# Side-chain swaps in a minibinder against an SRPBCC family protein

Target, an SRPBCC family protein from Actinomycetota (possibly a single domain): MASTPSSFPCLDDPVPRPSEHPAPAKGPCVATVKFTVTRDLPLPARAVFDELIDWQGHAKWVPLTRVEILKGDGGPGTEFIATSGIWPAALPDRMRVDSLDADAMTVRVTKFGPVLTGDVHLKVSSTGDQTSRLEWVEDVLVPYMPQFLAKPVAAAARQGFQTSISRMAKLIAA

Starting minibinder, 82 residues: NIEETKRRIRAHITIIITIIATLRYLRAARKKVDDDYPDGDDDANALREKLDDAIDVGSFLLAVSIFRLFPTIGELQQLLNQ

Modelled complex:
Amino acid sequence: MASTPSSFPCLDDPVPRPSEHPAPAKGPCVATVKFTVTRDLPLPARAVFDELIDWQGHAKWVPLTRVEILKGDGGPGTEFIATSGIWPAALPDRMRVDSLDADAMTVRVTKFGPVLTGDVHLKVSSTGDQTSRLEWVEDVLVPYMPQFLAKPVAAAARQGFQTSISRMAKLIAA
Amino acid sequence: NIEETKRRIRAHITIIITIIATLRYLRAARKKVDDDYPDGDDDANALREKLDDAIDVGSFLLAVSIFRLFPTIGELQQLLNQ
Repeated sequence: MASTPSSFPCLDDPVPRPSEHPAPAKGPCVATVKFTVTRDLPLPARAVFDELIDWQGHAKWVPLTRVEILKGDGGPGTEFIATSGIWPAALPDRMRVDSLDADAMTVRVTKFGPVLTGDVHLKVSSTGDQTSRLEWVEDVLVPYMPQFLAKPVAAAARQGFQTSISRMAKLIAA
Repeated sequence: NIEETKRRIRAHITIIITIIATLRYLRAARKKVDDDYPDGDDDANALREKLDDAIDVGSFLLAVSIFRLFPTIGELQQLLNQ
């Protein structure tokens, strides 16, 4: 009598060994969408960084977005959910702050659902007394999306992040 | 349930189509302002800024909506396979 295999093979997906035949060919596709936004800003690096790590304050400059802090004080271990858009197309995005280095002005955040999973890296560098450089990297998995859409979707997302950063910069300068 | 998820998908696609149509209109309007008015016109520059902001917001919402659509389709597929 053969041992009983697991009754939920999708919990054992993904399989990193395509040369073996461990699973049926028909499974959900997952697209990797990665993009980087880099901005030079006419603002001091500290002001930019402080606004970026005010997670609840993102609602002030990210379009049609509300933010709820689930736990934490904004530092590592903080969890929050940002919901962008209008039902039924609204995107809830639950995140955890994994690391925050205030001296280096870097942050690492993990997205873990309910829709997107992946990683976010933020870095702010000083380029002068009143100037700075922001690097914002998103590396996300989108379930059920075909991979050929990753580039056009990333381009649209990059444009939207540029808009959010411009709105943030205006808010800081006011 | 299956029927509610189908309704959500139809509404979702309608939203995406509406955003795309709106972006086409806004981009055409933005081009017309550039064609009709010089760069030094203060009223035209204010309108350019409003149109650019609307285009940018619409682009953000398009990306958000596309990110959300495929997992909703996946929800339907899961319900249909039960």

Binder helix 2 lies across a largely hydrophobic site that includes target strand residues Leu91 and Val142, loop residues Val62 to Leu64, and a helical stretch from Val153 to Arg167. Binder helix 1 meets the target loop at Trp87, Pro88 and Ala89. All structures and binding effects here are predicted by a model, and none is measured in the laboratory.

Each mutant is built on the best design so far, the incumbent, and compared with it.

## H12T

Binder His12, on helix 1, rests against target Pro88 and Ala89. With threonine in its place, computed binding goes up sharply, and the mutant becomes the incumbent.

Thr12 keeps only the Ala89 contact. Binder Arg8 and Ile15 also lose some loop packing, and binder Arg68 loses its hydrogen bond to the backbone of target Ala90. These losses do not explain the gain; perhaps the imidazole ring fits poorly against the loop.

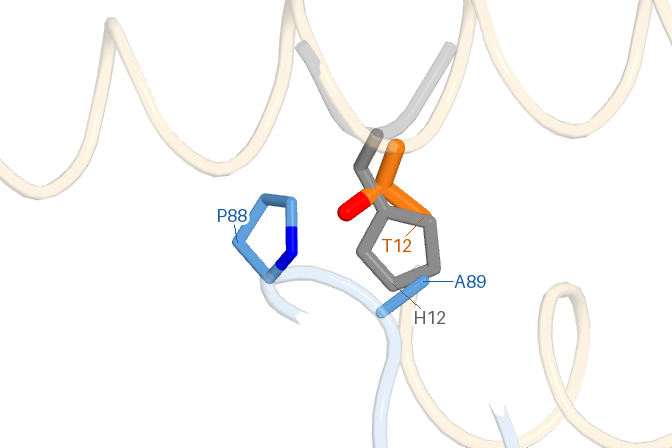
H12T, with the old side chain in gray, the new one in orange, and target Pro88 and Ala89 in blue. Each close-up shows one of several predicted models, with close polar atoms joined by dashes; the discussion ignores those that don't recur across predictions.

## F60T and F67V

On binder helix 2, Phe60 touches target Val62, Pro63, Ser84 and Gly160, while Phe67 touches target Val33, Leu91, Leu116, Val142 and Val153. The double swap is computed to be unfavorable and is dropped.

Thr60 reaches only Gly160, and Val67 lets go of Val33 and Val153, although binder Arg68 regains its hydrogen bond. Lost hydrophobic packing is the likely cost, but this mutant cannot divide it between the swaps.

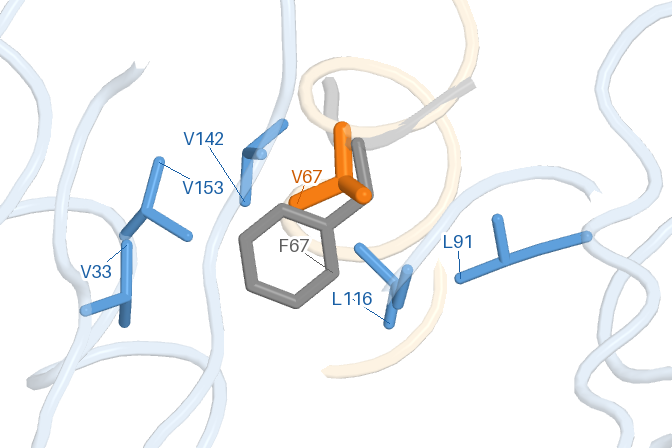
F67V among target Val33, Leu91, Leu116, Val142 and Val153.

## V64E

Binder Val64, on helix 2, sits against target Ser84 and Leu91. Computed binding goes down with glutamate, so valine stays.

Glu64 has the same packing partners but brings its negative charge close to target Asp93. Repulsion, along with the cost of partly burying a carboxylate beside leucine, probably accounts for the decline.

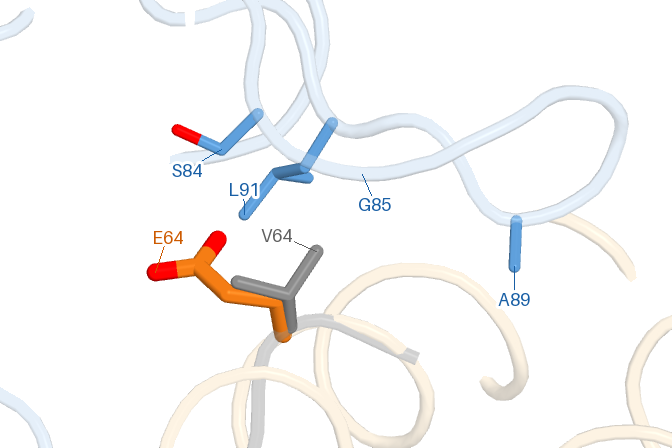
V64E beside target Ser84, Gly85, Ala89 and Leu91.

## E49D

Glu49, on binder helix 2, has no lasting contact with the target. Shortening it to aspartate leaves computed binding about the same, and the incumbent stands. Asp49 keeps the charge and likewise finds no steady partner, which may be why the swap matters so little.

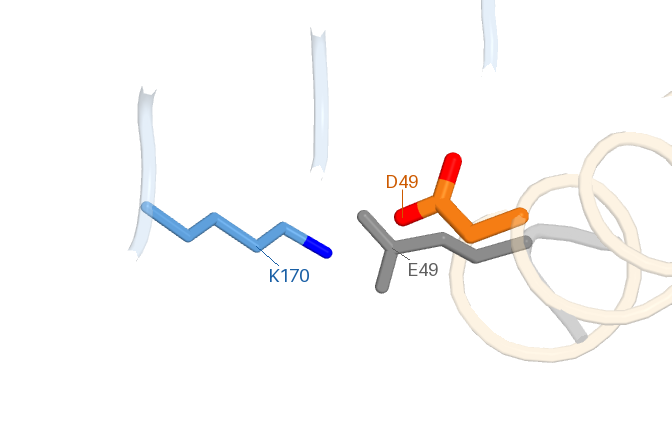
E49D, shown with target Lys170.

## F67I and P71A

Binder Phe67 occupies the hydrophobic patch around target Leu91 and Leu116, and binder Pro71, a turn further along helix 2, touches target Val115 and Val142. Together the swaps are computed to be favorable, and both enter the incumbent.

Ile67 holds target Leu91, Leu116, Val142 and Val153, giving up Val33, while Ala71 retains Val115. On binder helix 1, Arg8 gains a hydrogen bond to the backbone of target Pro88, and Ile15 again touches that proline. Alanine may make a more regular helix than proline, or isoleucine may fit the patch better, but neither swap is tested alone.

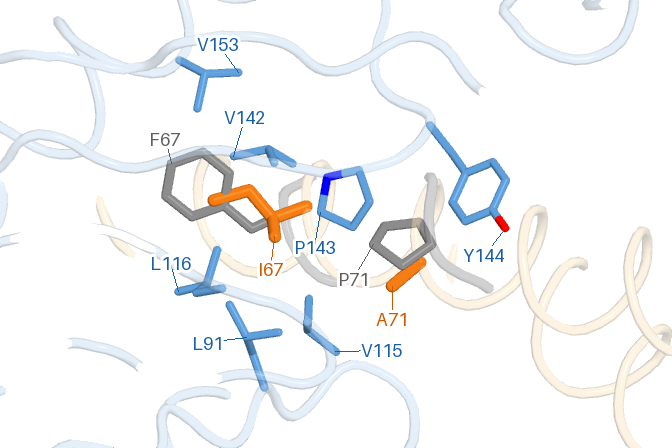
F67I and P71A with target Leu91, Val115, Leu116, Val142 and Val153.

## R68K

In the incumbent, binder Arg68 on helix 2 leans on target Ala89. Lysine makes no appreciable difference to computed binding and is not kept.

Lys68 spreads across target Ala89, Ala90 and Leu91, while the Pro88 contacts just gained by binder Arg8 and Ile15 disappear. The gains and losses may offset each other.

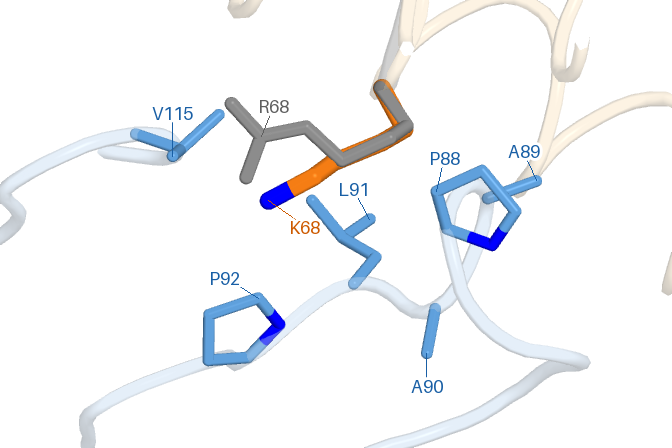
R68K alongside target Pro88 to Pro92 and Val115.

## A11M

Binder Ala11, on helix 1, touches target Pro88. Computed binding holds level with methionine, so the incumbent keeps alanine.

The longer side chain also reaches target Trp87, but binder Arg8 loses its hydrogen bond to the loop backbone. Any benefit from the extra nonpolar surface appears too small to tell.

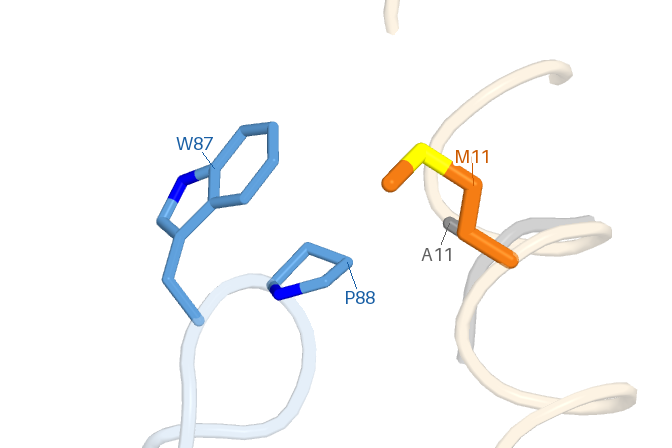
A11M next to target Trp87 and Pro88.

## G74L

Gly74, on binder helix 2, only grazes target Tyr144. The swap to leucine is computed to be neutral and is set aside.

Leu74 lies against target Pro28, Pro143 and Tyr144, and binder Ile73 and Gln77 now meet Tyr144 too. The contacts do not explain why this broader interface earns nothing.

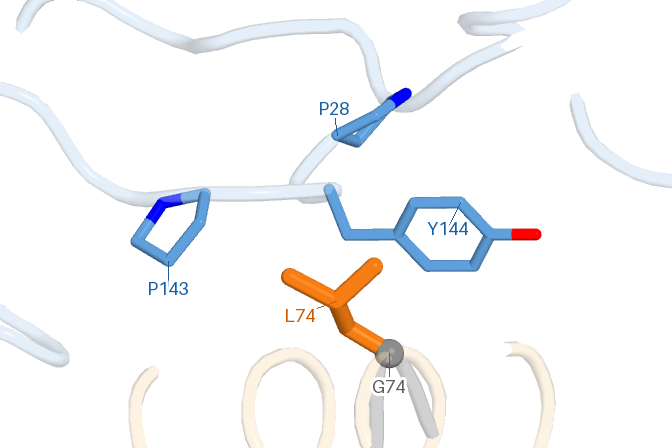
G74L with target Pro28, Pro143 and Tyr144.

## R27V and R68I

Binder Arg27, on helix 1, brushes target Gln159, and binder Arg68 contacts target Ala89. With both replaced by branched hydrophobic residues, computed binding is essentially unchanged. Neither swap is carried forward.

Val27 has no stable target partner, while Ile68 covers target Ala89, Ala90 and Leu91, as lysine does. This suggests that neither positive charge is essential in this incumbent, though opposing effects could be hidden in the pair.

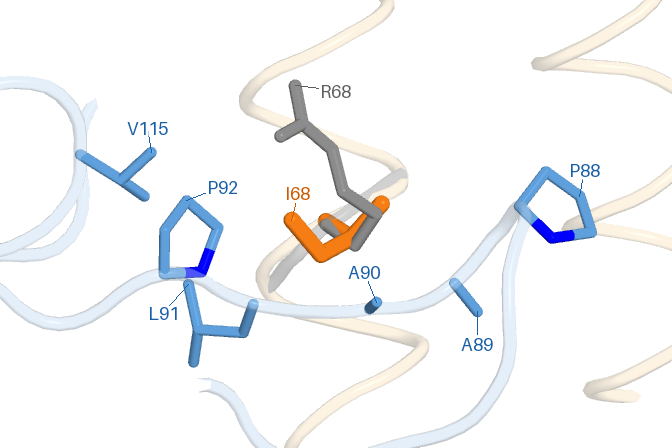
R68I alongside target Pro88 to Pro92 and Val115.

## R27Q

Binder Arg27, with its faint contact to target Gln159, now changes alone. Glutamine leaves computed binding about where it is, and arginine remains. Gln27 makes no persistent target contact, so there seems to be little at stake at this position in the current incumbent.

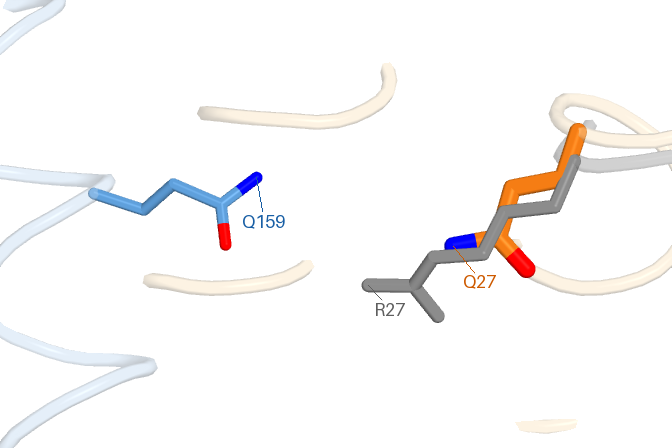
R27Q, shown with target Gln159.

## I15Y and Q78M

Ile15 on binder helix 1 touches target Pro88 and Ala89, and Gln78 on binder helix 2 hydrogen-bonds to target Tyr144. The pair is computed to have little net effect, leaving the incumbent in place.

Tyr15 keeps the same loop partners, and binder Ala11 picks up target Trp87. Met78 loses the hydrogen bond and only skims Tyr144. Either that bond is worth little or the changes at the loop compensate.

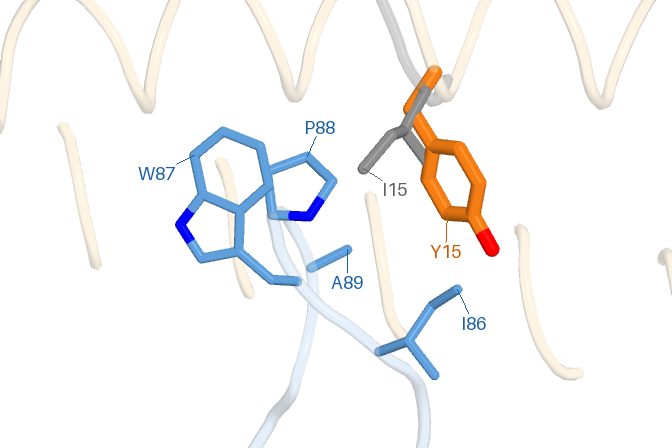
I15Y beside target Ile86, Trp87, Pro88 and Ala89.

## D56G

Binder Asp56, on helix 2, hydrogen-bonds to target Gln159 and presses against both it and Thr163 on the target helix. Computed binding goes up with glycine, making this mutant the incumbent.

Gly56 itself hardly meets the target. However, binder Arg27 and Ser59 now hydrogen-bond to Gln159, and binder Phe60 reaches target Phe161. Binder Ile15 loses target Ala89, and binder Asp53 loses a hydrogen bond to Thr163. Removing the side chain plausibly lets its neighbors settle against the target helix, outweighing glycine's usual cost to helix stability.

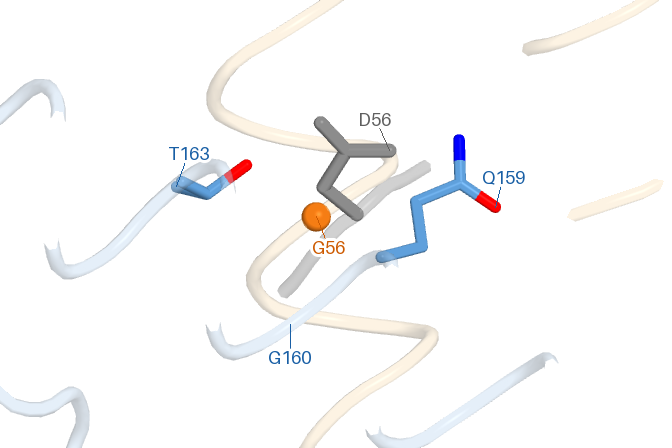
D56G opposite target Gln159, Gly160 and Thr163.

## T12I

Binder Thr12 now makes only glancing contact with target Pro88 and Ala89. Isoleucine is computed to be about equally favorable and is not adopted.

Ile12 packs against both residues, as histidine originally does. Since polar and nonpolar beta-branched side chains fare alike, the earlier gain probably owes more to replacing histidine than to adding a hydroxyl.

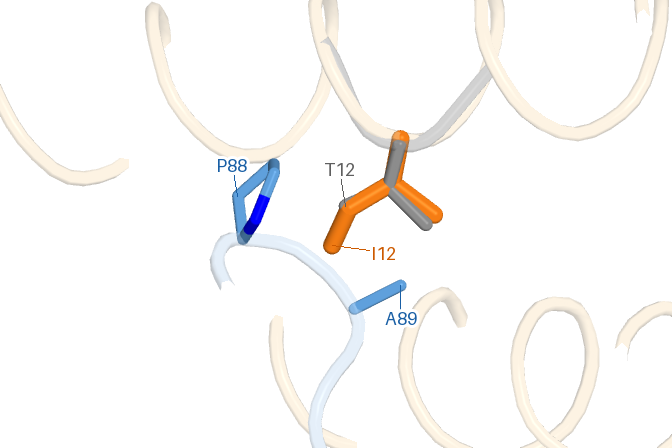
T12I next to target Pro88 and Ala89.

## I15L

Binder Ile15 rests on target Pro88. Swapping it for its isomer leucine produces no clear shift in computed binding, so isoleucine stays.

Leu15 contacts target Ile86 instead, and binder Leu61 gains target Gly85 and Ile86. This part of the target seems to accept alternative packing arrangements without much preference.

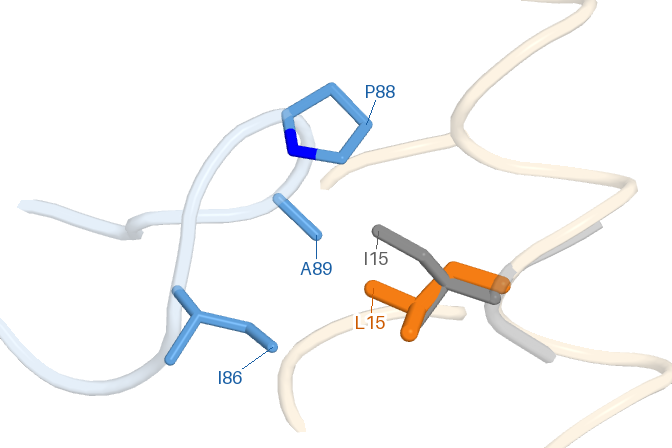
I15L with target Ile86, Pro88 and Ala89.

## I67V

Binder Ile67 sits among target Leu91, Leu116, Val142 and Val153. Computed binding stays roughly level when it is trimmed to valine, and the incumbent is retained.

Val67 loses only Val153, so the rest of the patch appears sufficient. This points to F60T as the likelier cause of the decline when it is paired with F67V, although the surrounding design has since changed.

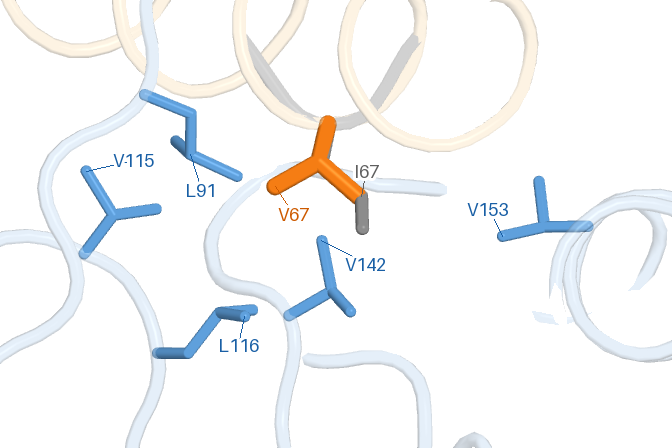
I67V among target Leu91, Val115, Leu116, Val142 and Val153.

## The resulting design: H12T, D56G, F67I and P71A

The best design overall: NIEETKRRIRATITIIITIIATLRYLRAARKKVDDDYPDGDDDANALREKLDDAIGVGSFLLAVSIIRLFATIGELQQLLNQ

Its computed binding is far above that of the start, and its interface is predicted with confidence.

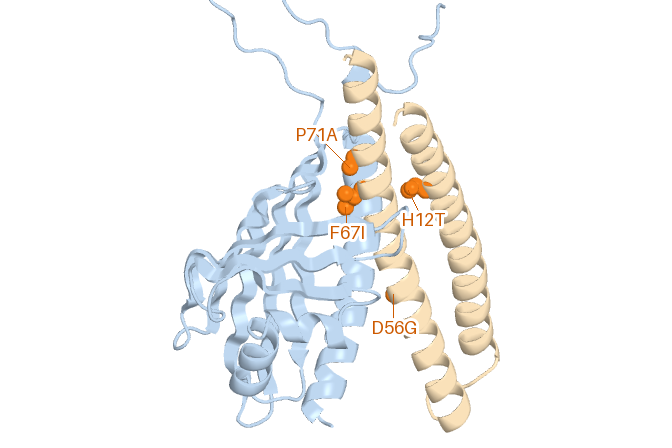
The whole final complex, with the target in pale blue, the binder in pale orange, and the positions changed by H12T, D56G, F67I and P71A as orange spheres.

## What this target wants from a binder

The predictions favor a hydrophobic face on binder helix 2. Position 60 probably needs a large side chain such as phenylalanine, which spans target Val62, Pro63, Ser84 and Phe161. Position 64 prefers valine to glutamate, and position 67 accepts isoleucine or valine against target Leu91, Leu116 and Val142. Binder Ala71 is favored in combination with Ile67. Binder Ala63 and Phe70 extend this face but are never varied.

Facing the target helix, glycine is favored over aspartate at binder position 56. Binder Arg27 and Ser59 then hydrogen-bond to target Gln159, so the earlier tolerance at position 27 may no longer hold. Nearby, binder Asp53 forms a salt bridge with target Arg167.

Against the target's Pro88 loop, binder position 12 suits threonine or isoleucine. Binder positions 11, 15, 68 and 74 tolerate the swaps tried, and added contacts there bring no predicted gain. The choices to avoid in the binder are histidine at 12, a negative charge at 64 near target Asp93, and shrinking positions 60 and 67 together.